Mutating a nanobody against ribosomal protein bS6

The target was small ribosomal subunit protein bS6 from Lactobacillus acetotolerans: MATTKYEITYIIKPDVDEESKKAIVDKYDKVIADNDGTMVESKDWGKRHFAYEIDKYREGVYHIMTFTADNVKAVNEFDRLSKIDNAVLRSMTVKLDK

The starting nanobody, numbered sequentially rather than by an antibody scheme, was: QVQLQESGGGLVQPGGSLRLSCTASESFSNFLLVGWYRQISGKERELVARINFVFDLPDYSDSVKGRFTITRDNTKNTVYLQMNSLKRGDTAVYYCNAIYMDGGKQKNIWGQGTQVTVSS

The predicted pose of the binder on its target:
């Protein structure tokens, strides 16, 4: 089985309080771990301003997860959950070289 | 087929500066990530600096923060790495890497590398 390195960048709404932000980050860290992912790094990139408006927001809190997996289960489950999560503005998944 | 052309490597004294360039053979319009990795002799290739083109988000390794700056010029299809305050430990082959979308598929490409040598 081939191990693949993935990177998921997601943006949390800026008006989510610090306690709720931590819960969101912990939730998605757990989603990766529970779905055959091995976390390499889960890093807060802080609040940043957008060049343009996203859903009436001009800024958001960026979080980046880097993990390895032998299958797409973690990527797929993150995608499913993040799309129905009202606190997540956008996300992007990139497959990196090993 | 997208190709990456690197330039700007060379020999420099400690404390000196170099500017690396990476020019793509096509527009950046479908690019996701462009950046620089380096391979120090006897070690694995490591991230130096990169830009997420979708979020316009630069990222730097801890060893280069405050000394290196990554920028882009979309009109020239070029990403630059300004390397200041160079140290002997920065001696490595520096590679440009790009991840872009082509026909709905993600592609990952590398330049051939350019040598940076920091020595007195």
């Amino acid at each position: 089985m081939a191990t693949t390195k993935y990177e998921i960048t997601y943006i949390i709404k800026p008006d989510v309080d610090e306690e709720s932000k931590k819960a969101i980050v912990d939730k998605y860290d757990k989603v990766i771990a529970d779905n055959d992912g091995t976390m390499v790094e889960s890093k807060d990139w802080g609040k940043r301003h957008f060049a343009y408006e996203i859903d009436k927001y001009r800024e958001g809190v960026y979080h980046i997860m880097t993990f390895t997996a032998d299958n797409v289960k973690a990527v797929n489950e993150f995608d499913r959950l993040s799309k129905i999560d009202n606190a997540v503005l956008r996300s992007m998944t990139v497959k990196l070289d090993k | 087929q997208v190709q990456l052309q690197e330039s700007g490597g060379g020999l420099v004294q400690p404390g000196g500066s170099l500017r690396l360039s990476c020019t793509a053979s096509e527009s950046f319009s479908n690019f996701l990530l462009v950046g620089w990795y380096r391979q120090i002799s006897g070690k694995e290739r490591e991230l130096v600096a990169r830009i997420n083109f979708v979020f316009d988000l630069p990222d730097y390794s801890d060893s280069v923060k405050g000394r290196f700056t990554i920028t882009r010029d979309n009109t020239k299809n070029t990403v630059y790495l300004q390397m200041n305050s160079l140290k002997r430990g920065d001696t490595a082959v520096y590679y440009c890497n790009a991840i872009y979308m082509d026909g709905g598929k993600q592609k990952n490409i590398w330049g051939q590398g350019t040598q940076v040598t920091v020595s007195s």

All structures and binding outcomes here were predicted by computation, and none was measured.

Trial 1. Against the starting design, which served as the first baseline, the mutation L to W at binder position 33 was predicted to lose on binding. L33, in CDR1, had rested against target V94. With tryptophan there, the binder could not be placed reliably, perhaps because the broad double ring did not fit the space.

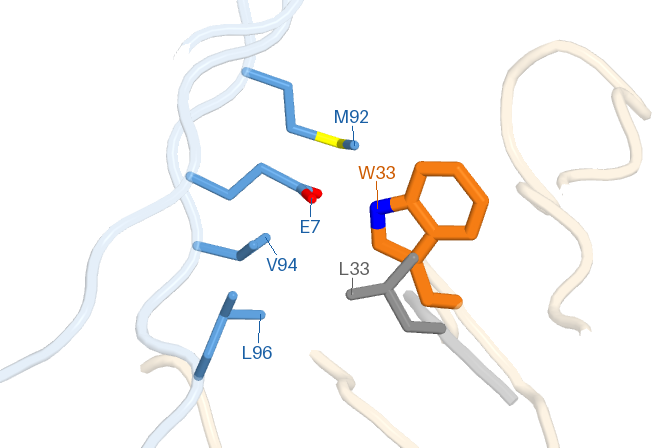
L to W at position 33 near target E7, M92, V94 and L96, with the old side chain gray, the new one orange and target residues blue. Dashes in these pictures mark polar contacts in a single prediction; the text counts only contacts that most of the models share.

Trial 2. The binder was changed by F to N at position 55 and D to P at position 59, and severe impairment of binding was predicted. In CDR2, F55 had lain across target T9, I11, Y62 and M92, and D59 against target W45. The variant's placement was uncertain. A small polar asparagine would cover that largely nonpolar patch poorly, and proline could strain the backbone, but their effects were not separated.

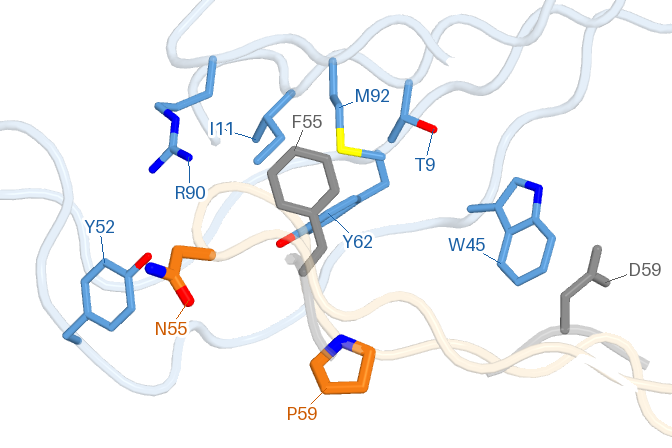
F to N at position 55 and D to P at position 59, overlaid on the baseline pose near target I11, W45, Y62 and M92.

Trial 3. With N to Y at position 108, modelled binding was about as strong as in the baseline. N108, in CDR3, had only grazed target K95, L96 and D97. The tyrosine hydrogen-bonded to the K95 backbone and leaned on K95 and D97, yet these added contacts brought no clear benefit, and the baseline stayed.

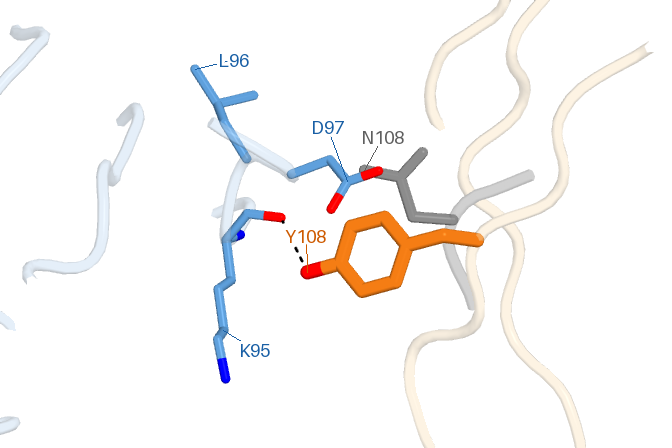
N to Y at position 108 beside target K95, L96 and D97.

Trial 4. Carrying R to A at position 50 and I to T at position 99, the modelled complex appeared far less stable than the baseline. R50, in CDR2, had formed a salt bridge with target E7, and I99, in CDR3, had pressed against target V94. No dependable binding arrangement emerged. Removing the charge, weakening the hydrophobic contact, or both could have been responsible.

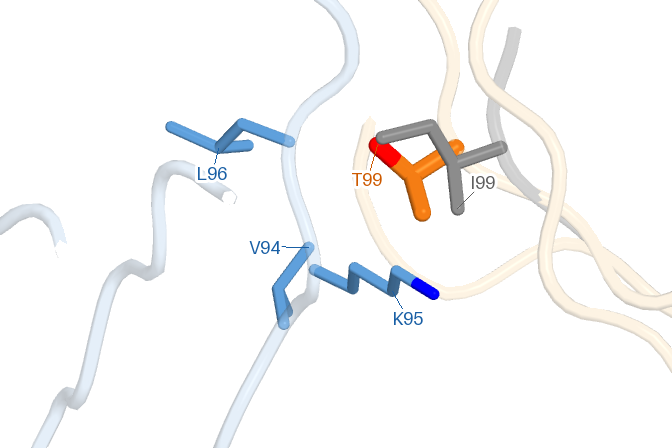
I to T at position 99 near target V94, K95 and L96.

Trial 5. Against the baseline, P to L at position 58 won on predicted binding and was carried forward. Both side chains at this CDR2 position merely brushed target W45. Nearby, the backbone of binder D56 gained a hydrogen bond to target R48, although binder D59 came close to the similarly negative target E7. Removing the rigid proline may have let the loop settle more favorably.

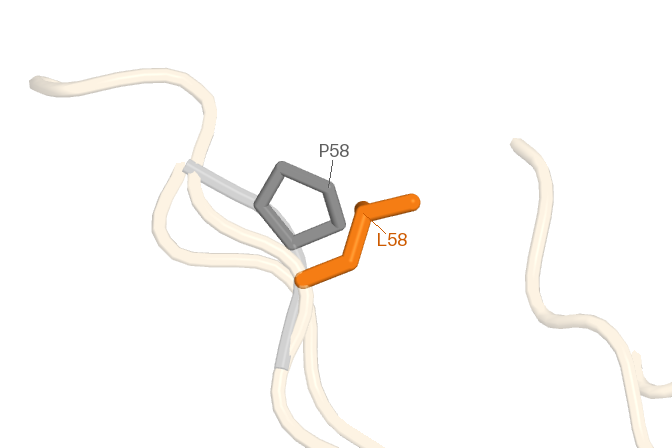
P to L at position 58, with no target residue near enough to show.

Trial 6. The binder received L to Y at position 33 and F to Y at position 55. Enhanced binding was predicted, and the variant became the baseline. Y33 kept the contact with target V94, reached L96, and both touched and hydrogen-bonded to E7. Y55 covered the same patch as F55, while binder L32 and N52 gained contact with target M92. Tyrosine's slimmer ring and hydroxyl may suit position 33 better than tryptophan did, but neither mutation was tested alone.

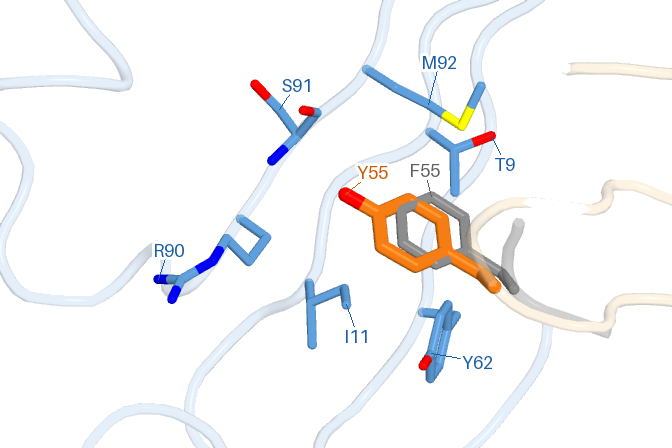
F to Y at position 55 among target T9, I11, Y62 and M92.

Trial 7. In the variant with L to D at position 57, computed binding was much weaker than in the baseline. L57, in CDR2, had nestled against target R48 and Y62. Although aspartate might in principle pair with arginine, the model found no convincing complex, suggesting that leucine's nonpolar bulk mattered more than an opposite charge.

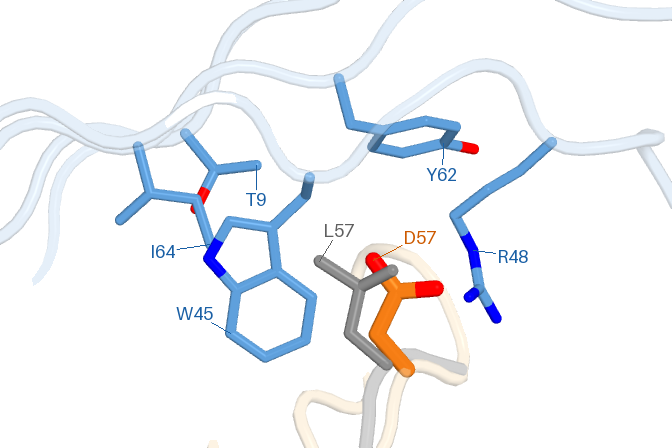
L to D at position 57, overlaid on the baseline pose near target W45, R48 and Y62.

Trial 8. Carrying Y to T at position 55 and L to D at position 57, the predicted complex appeared far less stable than the baseline. The ring over target T9, I11, Y62 and M92 was gone, as was the leucine beside R48 and Y62, and the binder's placement was unresolved. The aspartate had been damaging alone, so this trial said little about threonine.

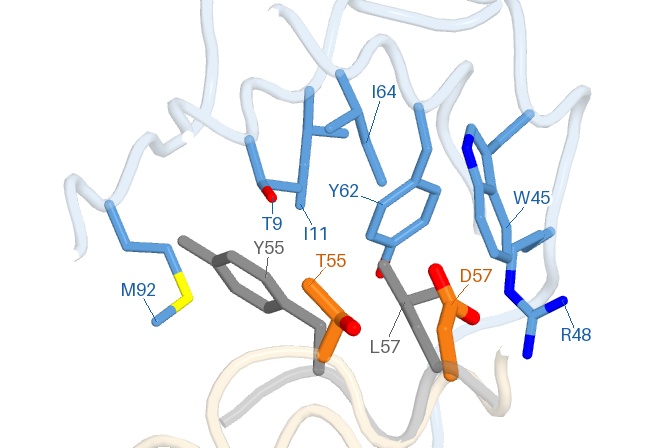
Y to T at position 55 and L to D at position 57, overlaid on the baseline pose near target I11, R48, Y62 and M92.

Trial 9. Against the baseline, L to V at position 32 lost heavily on predicted binding. This CDR1 residue still touched target M92, but other contacts disappeared: binder Y33 with target L96, binder N52 with target M92, and the hydrogen bond from the binder's D56 backbone to target R48. The shorter, beta-branched valine may have shifted how CDR1 and CDR2 sat on the target.

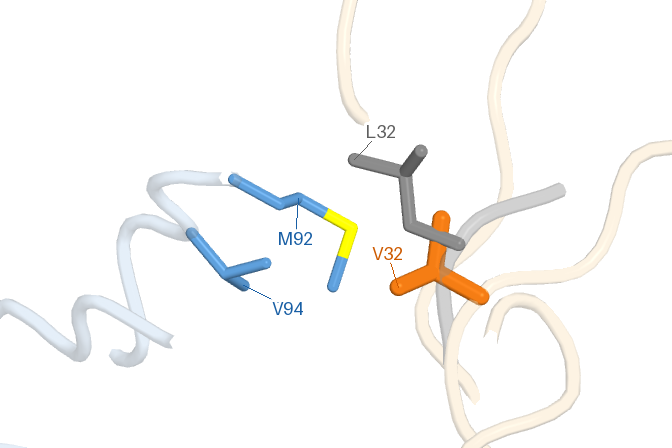
L to V at position 32 beside target M92 and V94.

Trial 10. The binder was changed by F to M at position 53, and enhanced binding was predicted, making this the new baseline. Neither side chain at this CDR2 position consistently touched the target, and framework residue W110 lost contact with target D97. The contacts did not explain the gain.

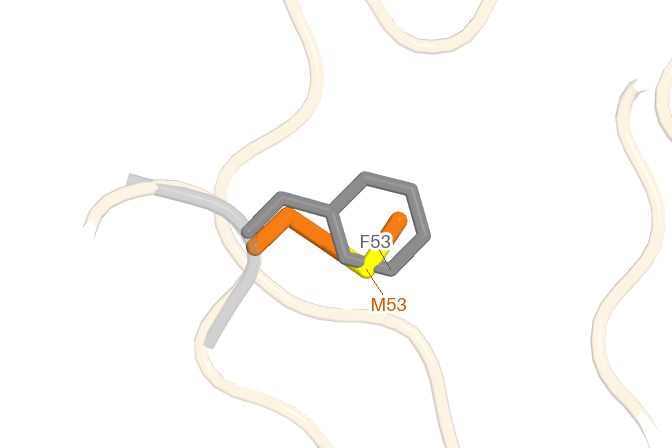
F to M at position 53, with no target residue close enough to draw.

Trial 11. With R to Y at position 50 and Y to H at position 55, modelled binding was far weaker than in the baseline, and no reliable complex was found. Tyrosine could not reproduce the salt bridge to target E7, and histidine offered a smaller, more polar ring to the patch around target I11 and M92. Either could have caused the decline.

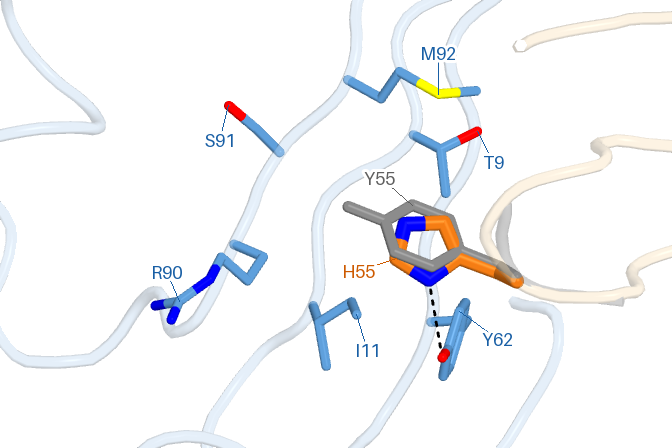
Y to H at position 55 near target T9, I11, Y62 and M92.

Trial 12. Carrying R to H at position 50 and Q to W at position 106, the computed complex appeared much less stable than the baseline. Q106, in CDR3, had lain along target K95 and hydrogen-bonded to its backbone. The variant's position was uncertain. Histidine, short and mostly uncharged, was probably a poor partner for target E7, though the bulky tryptophan may also have interfered.

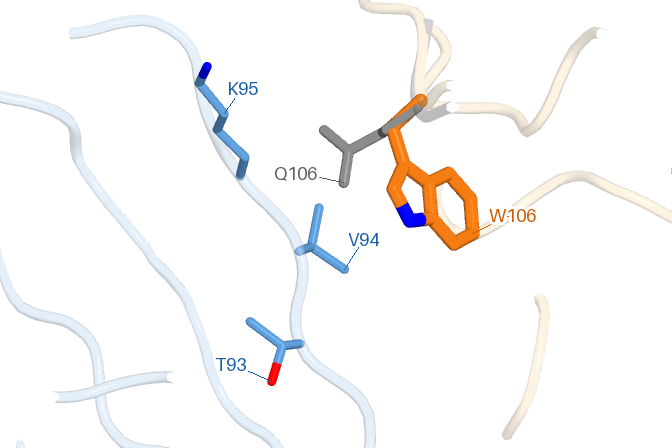
Q to W at position 106, overlaid on the baseline pose near target T93, V94 and K95.

Trial 13. Against the baseline, V to M at position 34 roughly tied on predicted binding and was not kept. Neither side chain at this CDR1 position made lasting contact with the target, consistent with the lack of effect.

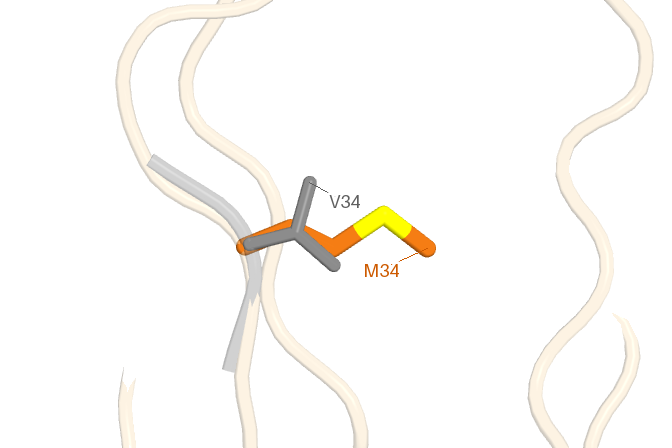
V to M at position 34, with no target residue within drawing range.

Trial 14. The binder received L to W at position 32 and L to A at position 57, and severe impairment of binding was predicted. L32 had rested on target M92 and V94, and L57 on target W45, R48 and Y62. The model could not settle on a complex. Tryptophan may have crowded one site, or alanine left a gap at the other.

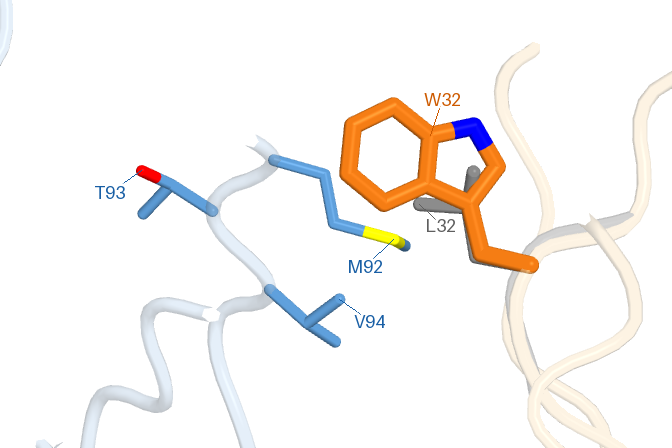
L to W at position 32, overlaid on the baseline pose near target M92, T93 and V94.

Trial 15. With G to S at position 103, predicted binding was about as strong as in the baseline, which was retained. This CDR3 position had no regular contact with the target before or after, and the loop seemed to tolerate a small side chain.

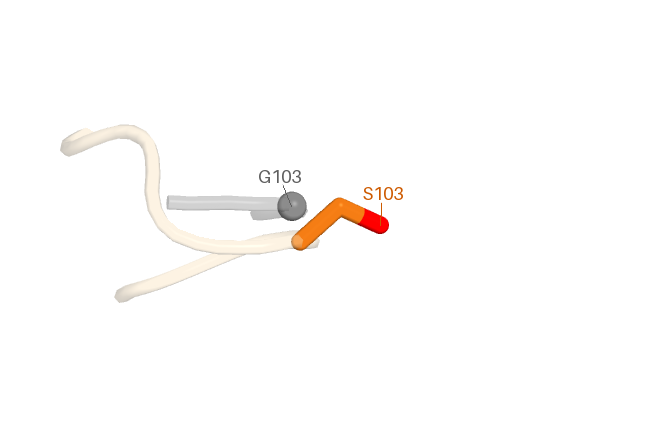
G to S at position 103, with no target residue near enough to show.

Trial 16. Carrying S to D at position 29, the modelled complex appeared about as stable as the baseline. Neither residue at this CDR1 position steadily engaged the target. Binder L57 lost contact with target W45 at no evident cost, and the mutation was not adopted.

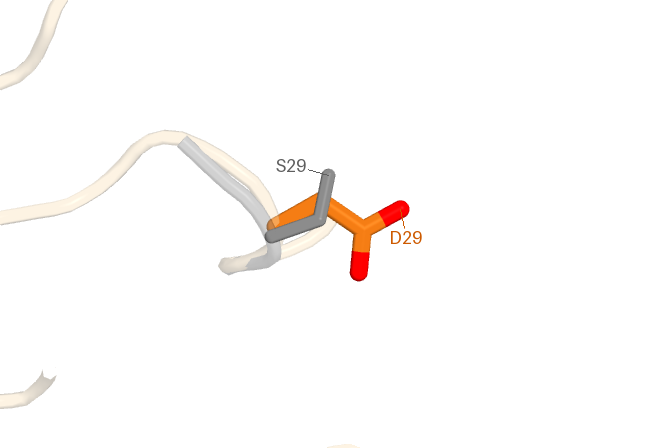
S to D at position 29, with no target residue close enough to draw.

Trial 17. Against the baseline, Y to V at position 55 together with I to V at position 99 lost by a wide margin on predicted binding. No trustworthy arrangement emerged. Both valines were hydrophobic but offered less surface, one to target T9, I11, Y62 and M92 and the other to target V94, so poorer filling of either site was a plausible cause.

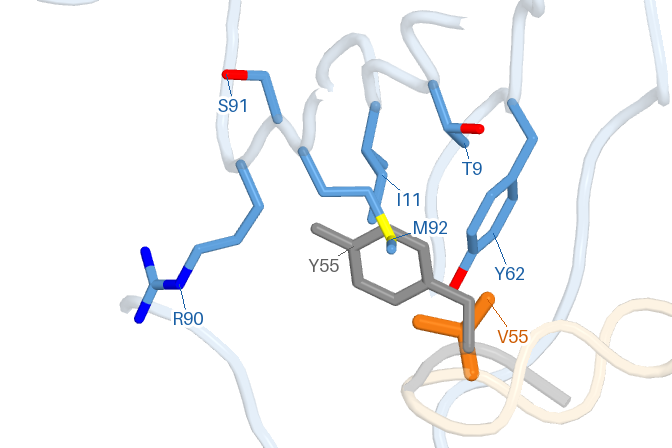
Y to V at position 55, overlaid on the baseline pose near target T9, I11, Y62 and M92.

Trial 18. The binder was changed by L to Y at position 57, and a large impairment of binding was predicted. The tyrosine hydrogen-bonded to target T9 and touched T9, Y62 and I64, but gave up W45 and R48. Binder L32 and N52 lost target M92, while binder Q106 stopped resting on target K95 and gained a hydrogen bond to the T93 backbone. The larger ring apparently displaced the binder, outweighing the new bonds.

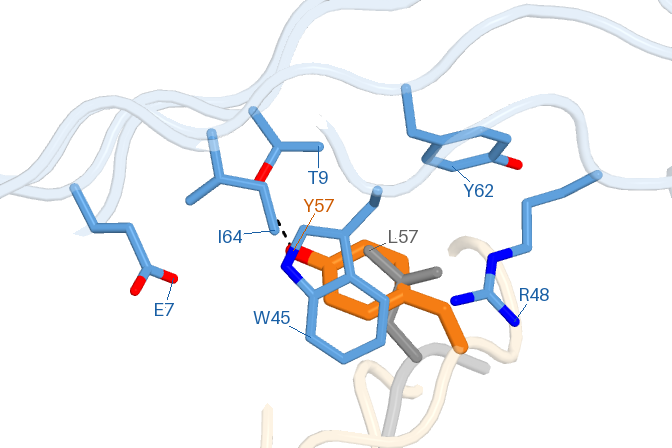
L to Y at position 57 among target T9, W45, R48, Y62 and I64.

Trial 19. With N to F at position 52, computed binding was far weaker than in the baseline. N52, in CDR2, had sat against target M92. Phenylalanine often pairs well with methionine, but here the binder could not be placed with confidence, possibly because the ring lacked room.

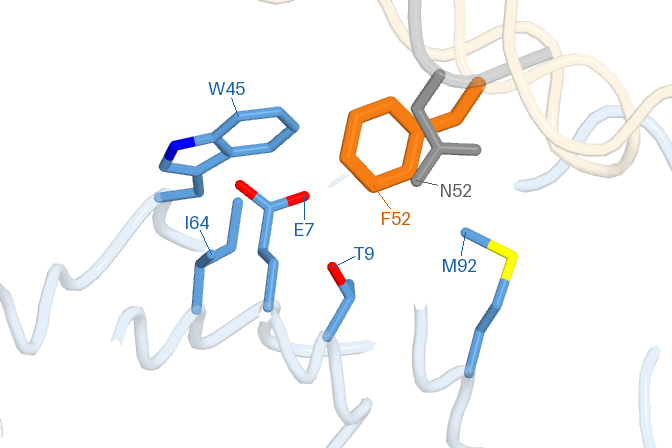
N to F at position 52 near target E7, T9, W45, I64 and M92.

The best design was the baseline from trial 10, carrying L to Y at position 33, F to M at 53, F to Y at 55 and P to L at 58. Its interface was modelled with confidence, and it was predicted to bind far better than the start: QVQLQESGGGLVQPGGSLRLSCTASESFSNFLYVGWYRQISGKERELVARINMVYDLLDYSDSVKGRFTITRDNTKNTVYLQMNSLKRGDTAVYYCNAIYMDGGKQKNIWGQGTQVTVSS

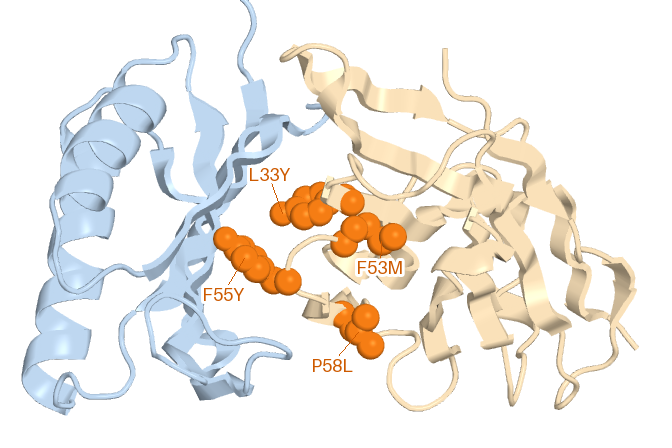
The whole final complex, with the target pale blue, the binder pale orange and the mutated side chains as orange spheres.

The predictions favored a binder that closely covered the target's strands. That meant tyrosine or phenylalanine at binder position 55 over target T9, I11, Y62 and M92, and leucine at 57 against target W45, R48 and Y62. Binder L32, N52 and V54 surrounded target M92, while L32, Y33 and I99 covered V94. Target E7 was met by a positive arginine at 50 and a hydrogen-bonding tyrosine at 33. Binder Q106 bonded to the target's K95 backbone, and the binder's D56 backbone to target R48. Support for positions 50, 55, 99 and 106 came only from contacts and paired mutations.

The predictions also favored leucine over proline at 58 and methionine over phenylalanine at 53, although neither position made substantial contact. They argued against tryptophan at 33, valine at 32, phenylalanine at 52, and aspartate or tyrosine at 57, and more tentatively against losing the charge at 50 or the six-membered ring at 55. Extra hydrogen bonds did not guarantee better predicted binding, and preserving the fit of the central side chains appeared to matter more.